The starting design is a 65-residue minibinder with four helices, set against a glyoxalase-like domain-containing protein from Actinomycetes. All structures and outcomes here come from computation, not from measurements of binding.

Target: MDKVVWWEVETSDPELFQRFHAALSGWSFEPAFADTELGADYWIITAGDRGIGGLQRADPSASPPSAGPRLYVAVDDLEAALGRVVALGGLVERSRVALGGDDRWFGIFRDPTGVSFGLWTGHAGRP

Starting design: MKRLLKAFEKNPEYREAGKYLKRVYEKSNSEEFKRFIDRVDKDPNSQEEIAVMDVVYRQYKKKIQ

A model of the two together, with the target as the first chain:
């Protein structure tokens, strides 16, 4: 079963996003890279005591413009899935990237309509 | 921060970004940043690690352009 294991959202107004969703859903926001040389406007979105996703300021100069959520979907075989993305007319933006620990990987693609997605595998379904 | 740096090293395109993260971490006075990085480093199943890898990579690439 494919499931979303992480997600990110890009918005032109992260301050308003934070006020709205804190009021609506009780989310809180940890500025993960603030006050560092990295300088990224990126927050961990926390529901209760668990980080559920990331919030980022949209880059107005991006082409195509980034907006809305990027869902990271679990797959059994990341390399095969990225190959399918290309065969179906998508664009791989980040090839297979190893995460720490054993056997976790992610990648990023855009579908043919320009919508950004992530893929993730934890090795659980590999032959 | 050993586990995270090993992840960057596994990916040839990410090796310099990993060195950049190390320098930023060592020079930073931000307790919030250090606690976040330490939390991600200590959890081998962290999904927040996706954010660390992707954000650090993107910010490093912007730095060298």
């Amino acid at each position: 079963m494919d499931k979303v294991v992480w997600w990110e959202v890009e918005t032109s107004d992260p301050e308003l996003f934070q006020r709205f969703h804190a009021a609506l859903s009780g989310w809180s926001f940890e500025p993960a890279f603030a006050d560092t040389e990295l300088g990224a406007d990126y927050w961990i979105i926390t529901a209760g005591d668990r980080g559920i996703g990331g919030l980022q300021r949209a880059d107005p100069s991006a082409s195509p413009p980034s907006a809305g959520p990027r869902l990271y979907v679990a797959v059994d075989d990341l390399e095969a899935a990225l190959g399918r993305v290309v065969a179906l007319g998508g664009l791989v933006e980040r090839s297979r990237v190893a995460l720490g620990g054993d056997d976790r990987w992610f990648g990023i693609f855009r579908d043919p309509t320009g919508v950004s997605f992530g893929l993730w595998t934890g090795h659980a379904g590999r032959p | 921060m050993k586990r995270l740096l090993k992840a960057f090293e596994k990916n040839p395109e990410y090796r310099e970004a990993g060195k950049y993260l190390k320098r930023v971490y060592e020079k930073s006075n931000s307790e919030e940043f250090k606690r976040f990085i330490d939390r991600v480093d200590k959890d081998p199943n962290s999904q927040e690690e996706i954010a660390v890898m992707d954000v650090v990579y993107r910010q490093y690439k912007k730095k060298i352009q």

The binder's helix 4 lies across the target's strands, with I50 among target W6, Y72, L99 and F106. Binder E49 and D54 form salt bridges with target R104 and R94, respectively. Helix 1 follows the target loop around L99, helix 2 covers target E37 and L38, and helix 3 rests near target E30 and F33.

How does a binder mutant with F33L and E48Y fare? It ranks lower than the start. In helix 3, the smaller leucine loses target L38. In helix 4, the tyrosine keeps target W6 and I44 and adds a hydrogen bond to the backbone of target G53, so a new bond does not guarantee a better design.

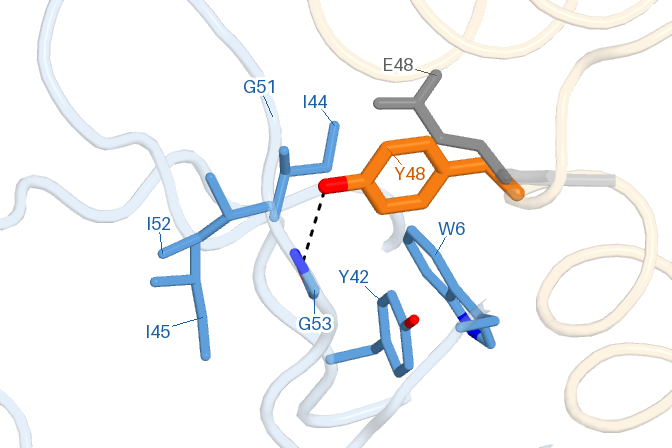
E48Y near target W6, I44 and G53, with the old side chain gray, the new one orange and target residues blue. Only one of the repeated predictions is pictured each time, with dashes for its possible hydrogen bonds; the text follows the consensus of the predictions, so the two can differ.

What follows from A7Q, I50L and V55M? Predicted affinity falls sharply. The glutamine bonds to the backbone of target G100, and the methionine keeps valine's partners, but binder L50 loses target W6 and L99. Isoleucine's branching may fit this hydrophobic patch better, though the changes are not tested separately.

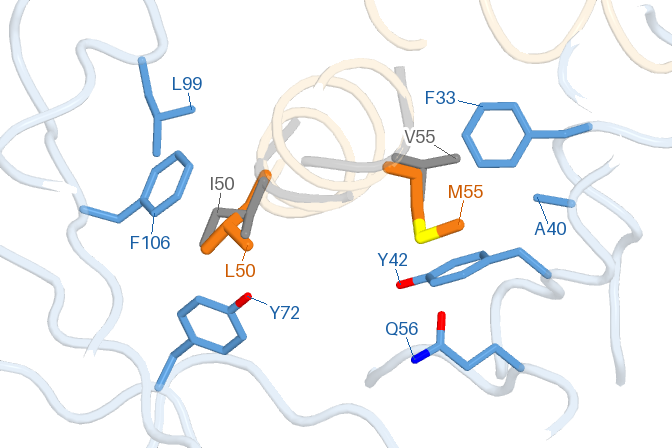
I50L and V55M among target F33, Y42, Y72, L99 and F106.

Where do V24F and R58L leave the design? It is predicted to bind worse. The phenylalanine in helix 2 meets target E37 and L38, as valine did, while binder Y20 and F33 lose contacts with that loop. In helix 4, leucine cannot replace the arginine's hydrogen bond to target Q56.

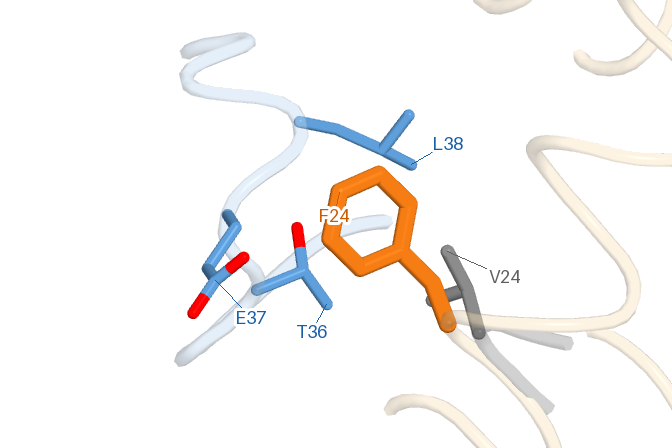
V24F beside target T36, E37 and L38.

What about E32W, E48R and D54F? This mutant ranks far lower. It cannot be placed reliably on the target, so its contacts are unknown. Every change removes an acid, including the partner of target R94, and losing that salt bridge may contribute.

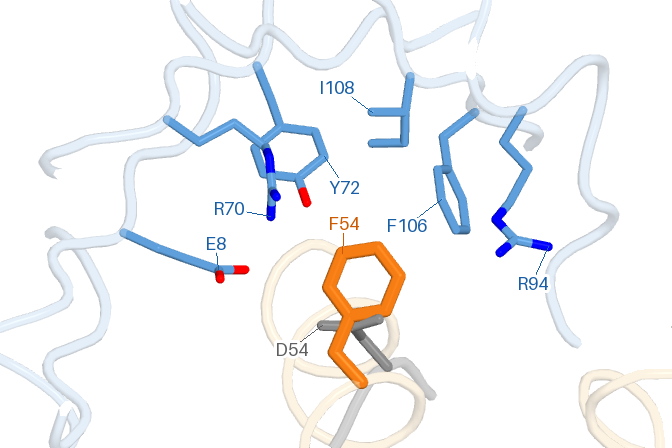
D54F near target E8, R70, Y72 and R94.

How do Y20F, S30F and A51G compare with the start? They are computed to be unfavorable. Binder F20 keeps target E37 and L38, and F30, in a binder loop, settles against target A34 and D35. Glycine, however, removes the methyl group resting on target Y42 and may make helix 4 more flexible.

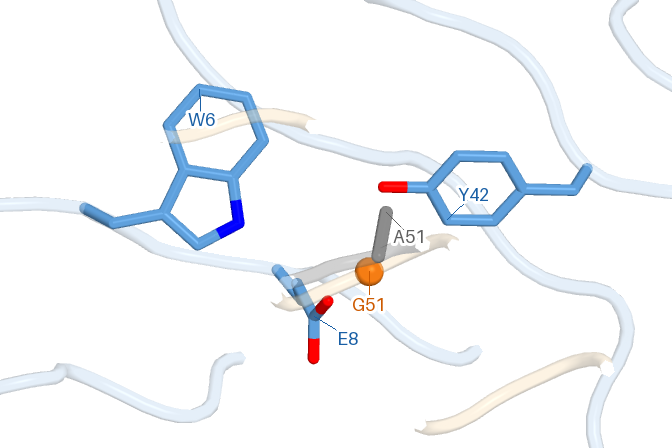
A51G facing target W6, E8 and Y42.

What is the effect of R3S with E49L? Predicted affinity falls. Serine removes a positive charge from the vicinity of target R104, but leucine gives up the salt bridge to that arginine and a hydrogen bond to the backbone of target G100. These polar losses plausibly outweigh any relief from repulsion.

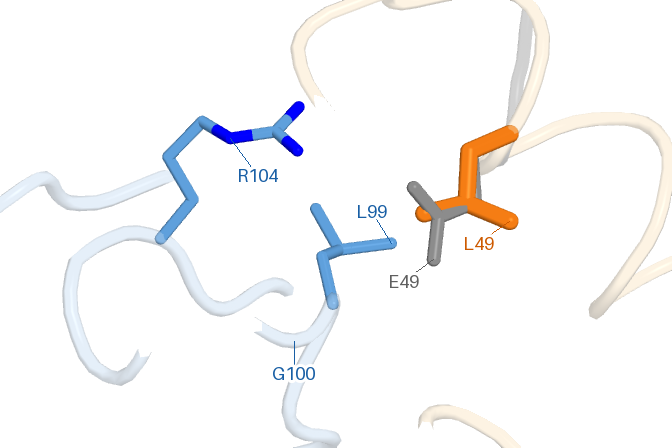
E49L beside target L99, G100 and R104.

How does the combination of R39Q, M53I and V56A rank? It ranks lower. The isoleucine adds contact with target L99, but helix 3 loses its salt bridge to target E30, and the short alanine hardly reaches target L38. Either loss could matter.

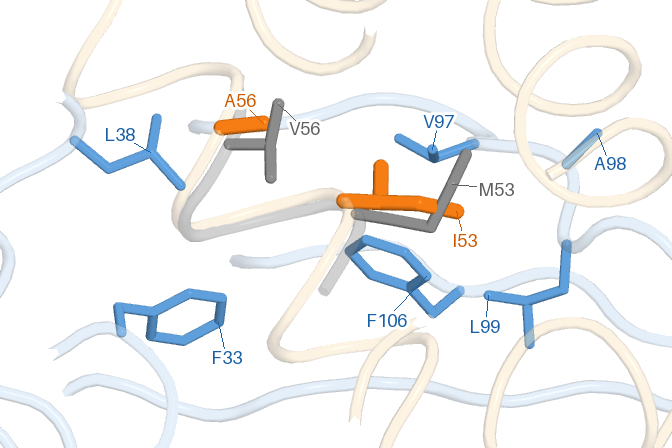
M53I and V56A with target F33, L38, L99 and F106.

What happens with V24A and V55A? The mutant is predicted to bind worse. Binder A24 keeps target L38 but lets go of E37, while binder A55 still meets target F33 and Y42. The smaller side chains probably fill these sites less completely.

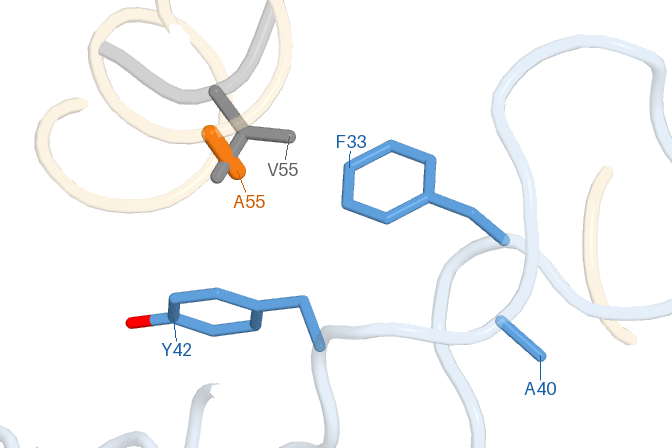
V55A against target F33, A40 and Y42.

And R3P together with Y20A? The pair is computed to be strongly unfavorable. Proline removes the charge near target R104 and only grazes target G100. Alanine strips away the ring covering target E37 and L38. Since proline can also disturb helix 1, the cause remains uncertain.

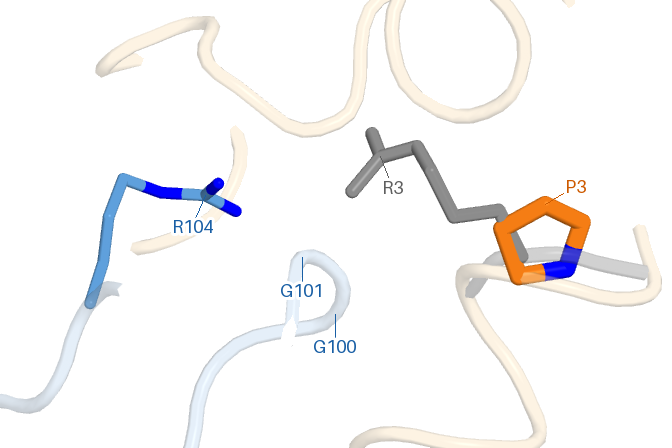
R3P near target G100, G101 and R104.

What do A7I and Y20W do? Predicted affinity rises, making this the best design so far, and both changes carry forward. In helix 1, isoleucine extends the contact with target L99 to G100. In helix 2, tryptophan lays a broader ring over target E37 and L38. Fuller coverage of either loop may explain the gain.

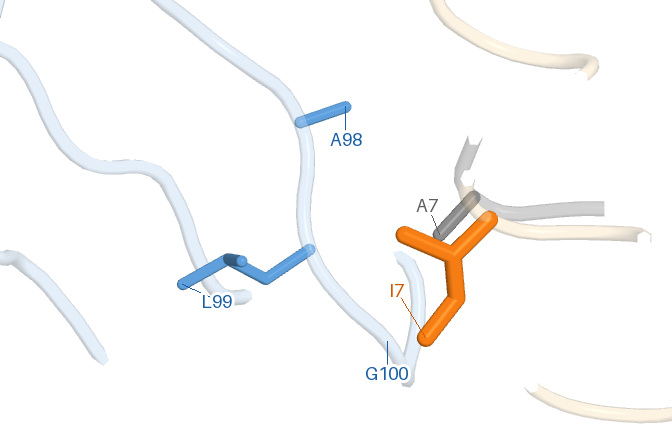
A7I alongside target A98, L99 and G100.

How does adding E32D and K61L turn out? The mutant ranks higher and becomes the best design so far, with both changes kept. The aspartate in helix 3 touches target P31 as glutamate did, and neither residue at binder position 61 makes lasting contact with the target. The contacts do not explain this gain.

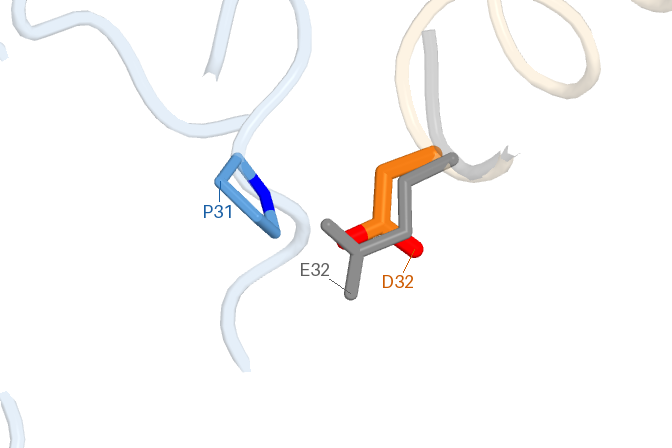
E32D next to target P31.

What comes of E13D and Q59M? Predicted affinity is about the same, and the pair is not adopted. Binder position 13, in helix 2, stays out of the interface. In helix 4, methionine trades a hydrogen bond to the backbone of target L38 for nonpolar contact with that residue, apparently an even exchange.

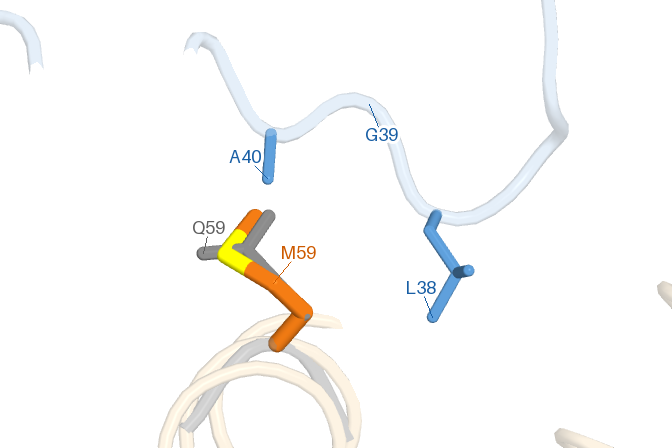
Q59M beside target L38, G39 and A40.

How do I7V, E48D and R58Q compare with the best design so far? They rank far lower. Valine retains target L99 and G100, but the shorter aspartate loses target W6 and scarcely reaches I44. The glutamine lacks arginine's hydrogen bond to target Q56. Side-chain reach in helix 4 may therefore matter.

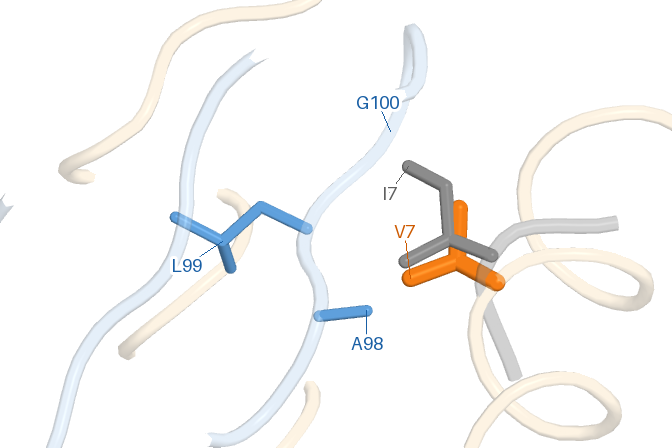
I7V alongside target A98, L99 and G100.

What results from I7A, Q47D and E49A? The mutant is predicted to bind much worse, and no dependable bound arrangement emerges. Beforehand, binder I7 covered target L99, binder Q47 bonded to target W120, and binder E49 paired with target R104. Disturbing these neighboring anchors together may be too costly.

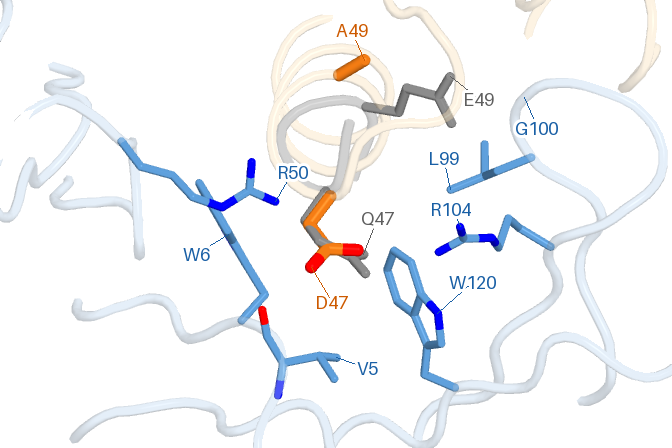
Q47D and E49A among target V5, G100, R104 and W120.

Where does a mutant with Y14W and Q59Y land? Its predicted affinity falls steeply. In helix 2, tryptophan touches target L99 instead of V97 and lacks the tyrosine's hydrogen bond to target R94. Binder Y59 loses the backbone bond to target L38, but methionine did so without evident cost, which points toward position 14 or the new ring's bulk at 59.

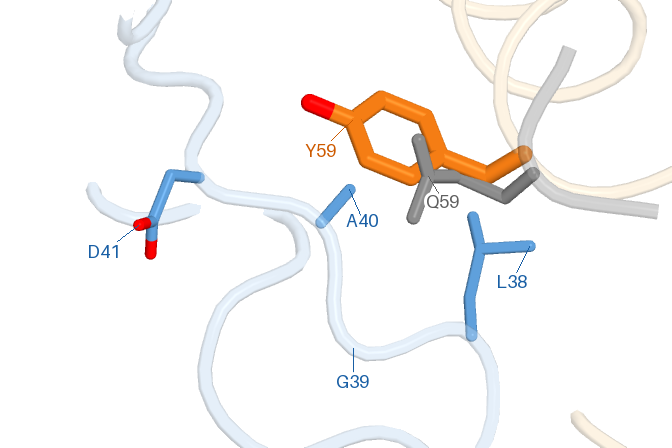
Q59Y near target L38, G39, A40 and D41.

What do F36I, R39V and E48N bring? They are computed to be highly unfavorable, leaving the binder's placement unresolved. Binder F36 had spanned target E30, A32, F33 and I44, binder R39 had paired with target E30, and binder E48 had leaned on target W6 and I44. The shorter replacements may be unable to hold this region.

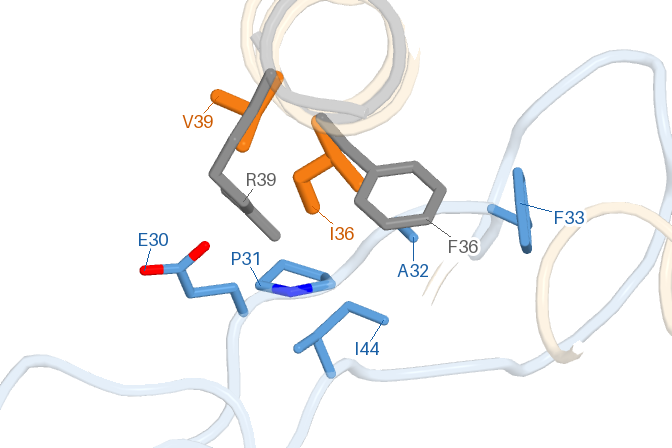
F36I and R39V by target E30, A32, F33 and I44.

How do N29D, A51P and Q59M fare? The mutant is predicted to bind better, and all three changes are kept. Proline, early in helix 4, adds target W6 to alanine's contact with target Y42. Methionine again lies against target L38 and A40, while binder loop residue 29 remains off the interface. Proline's fit against the aromatic rings is a plausible cause, though no mutant isolates it.

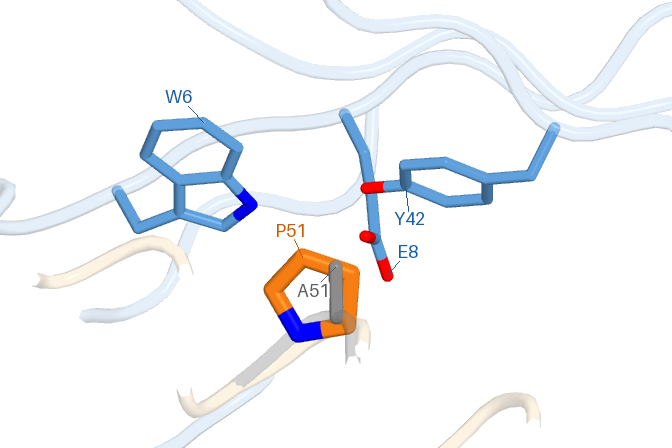
A51P facing target W6, E8 and Y42.

That mutant is the best design overall. It carries A7I, Y20W, N29D, E32D, A51P, Q59M and K61L, ranks far higher than the start, and has a confidently predicted interface.

Final design: MKRLLKIFEKNPEYREAGKWLKRVYEKSDSEDFKRFIDRVDKDPNSQEEIPVMDVVYRMYLKKIQ

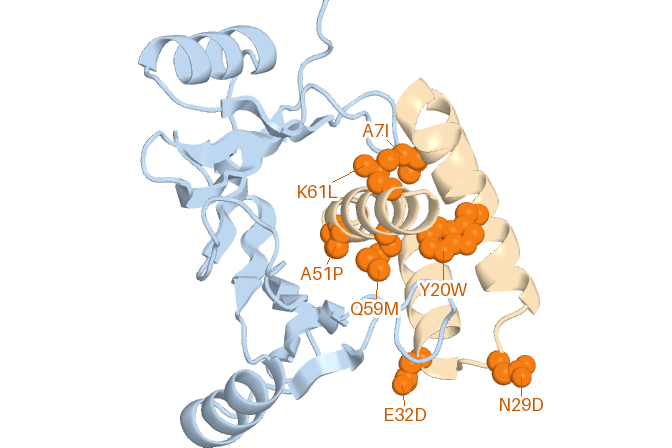
The whole final complex, with the target pale blue, the binder pale orange and side chains that differ from the start as orange spheres.

Because the changes come in groups, preferences at single positions are inferences. The predictions favor a closely fitted nonpolar face on helix 4, with binder I50, P51, M53 and V55 against the aromatic surface of target W6, F33, Y42, Y72 and F106. On the flanks, they favor a branched hydrophobic residue at binder position 7 by target L99, a broad aromatic at 20 and valine at 24 over target E37 and L38, and phenylalanines at binder positions 33 and 36.

Around this core, the favored designs keep binder R39, E49 and D54 paired with target E30, R104 and R94, respectively, along with the hydrogen bond from binder Y14 to target R94. They also retain glutamate at binder position 48, since every mutant replacing it ranks lower, while position 59 accepts glutamine or methionine. The predictions argue against removing those salt bridges, trimming interface side chains to alanine or glycine, and assuming that a larger ring will help wherever it is placed.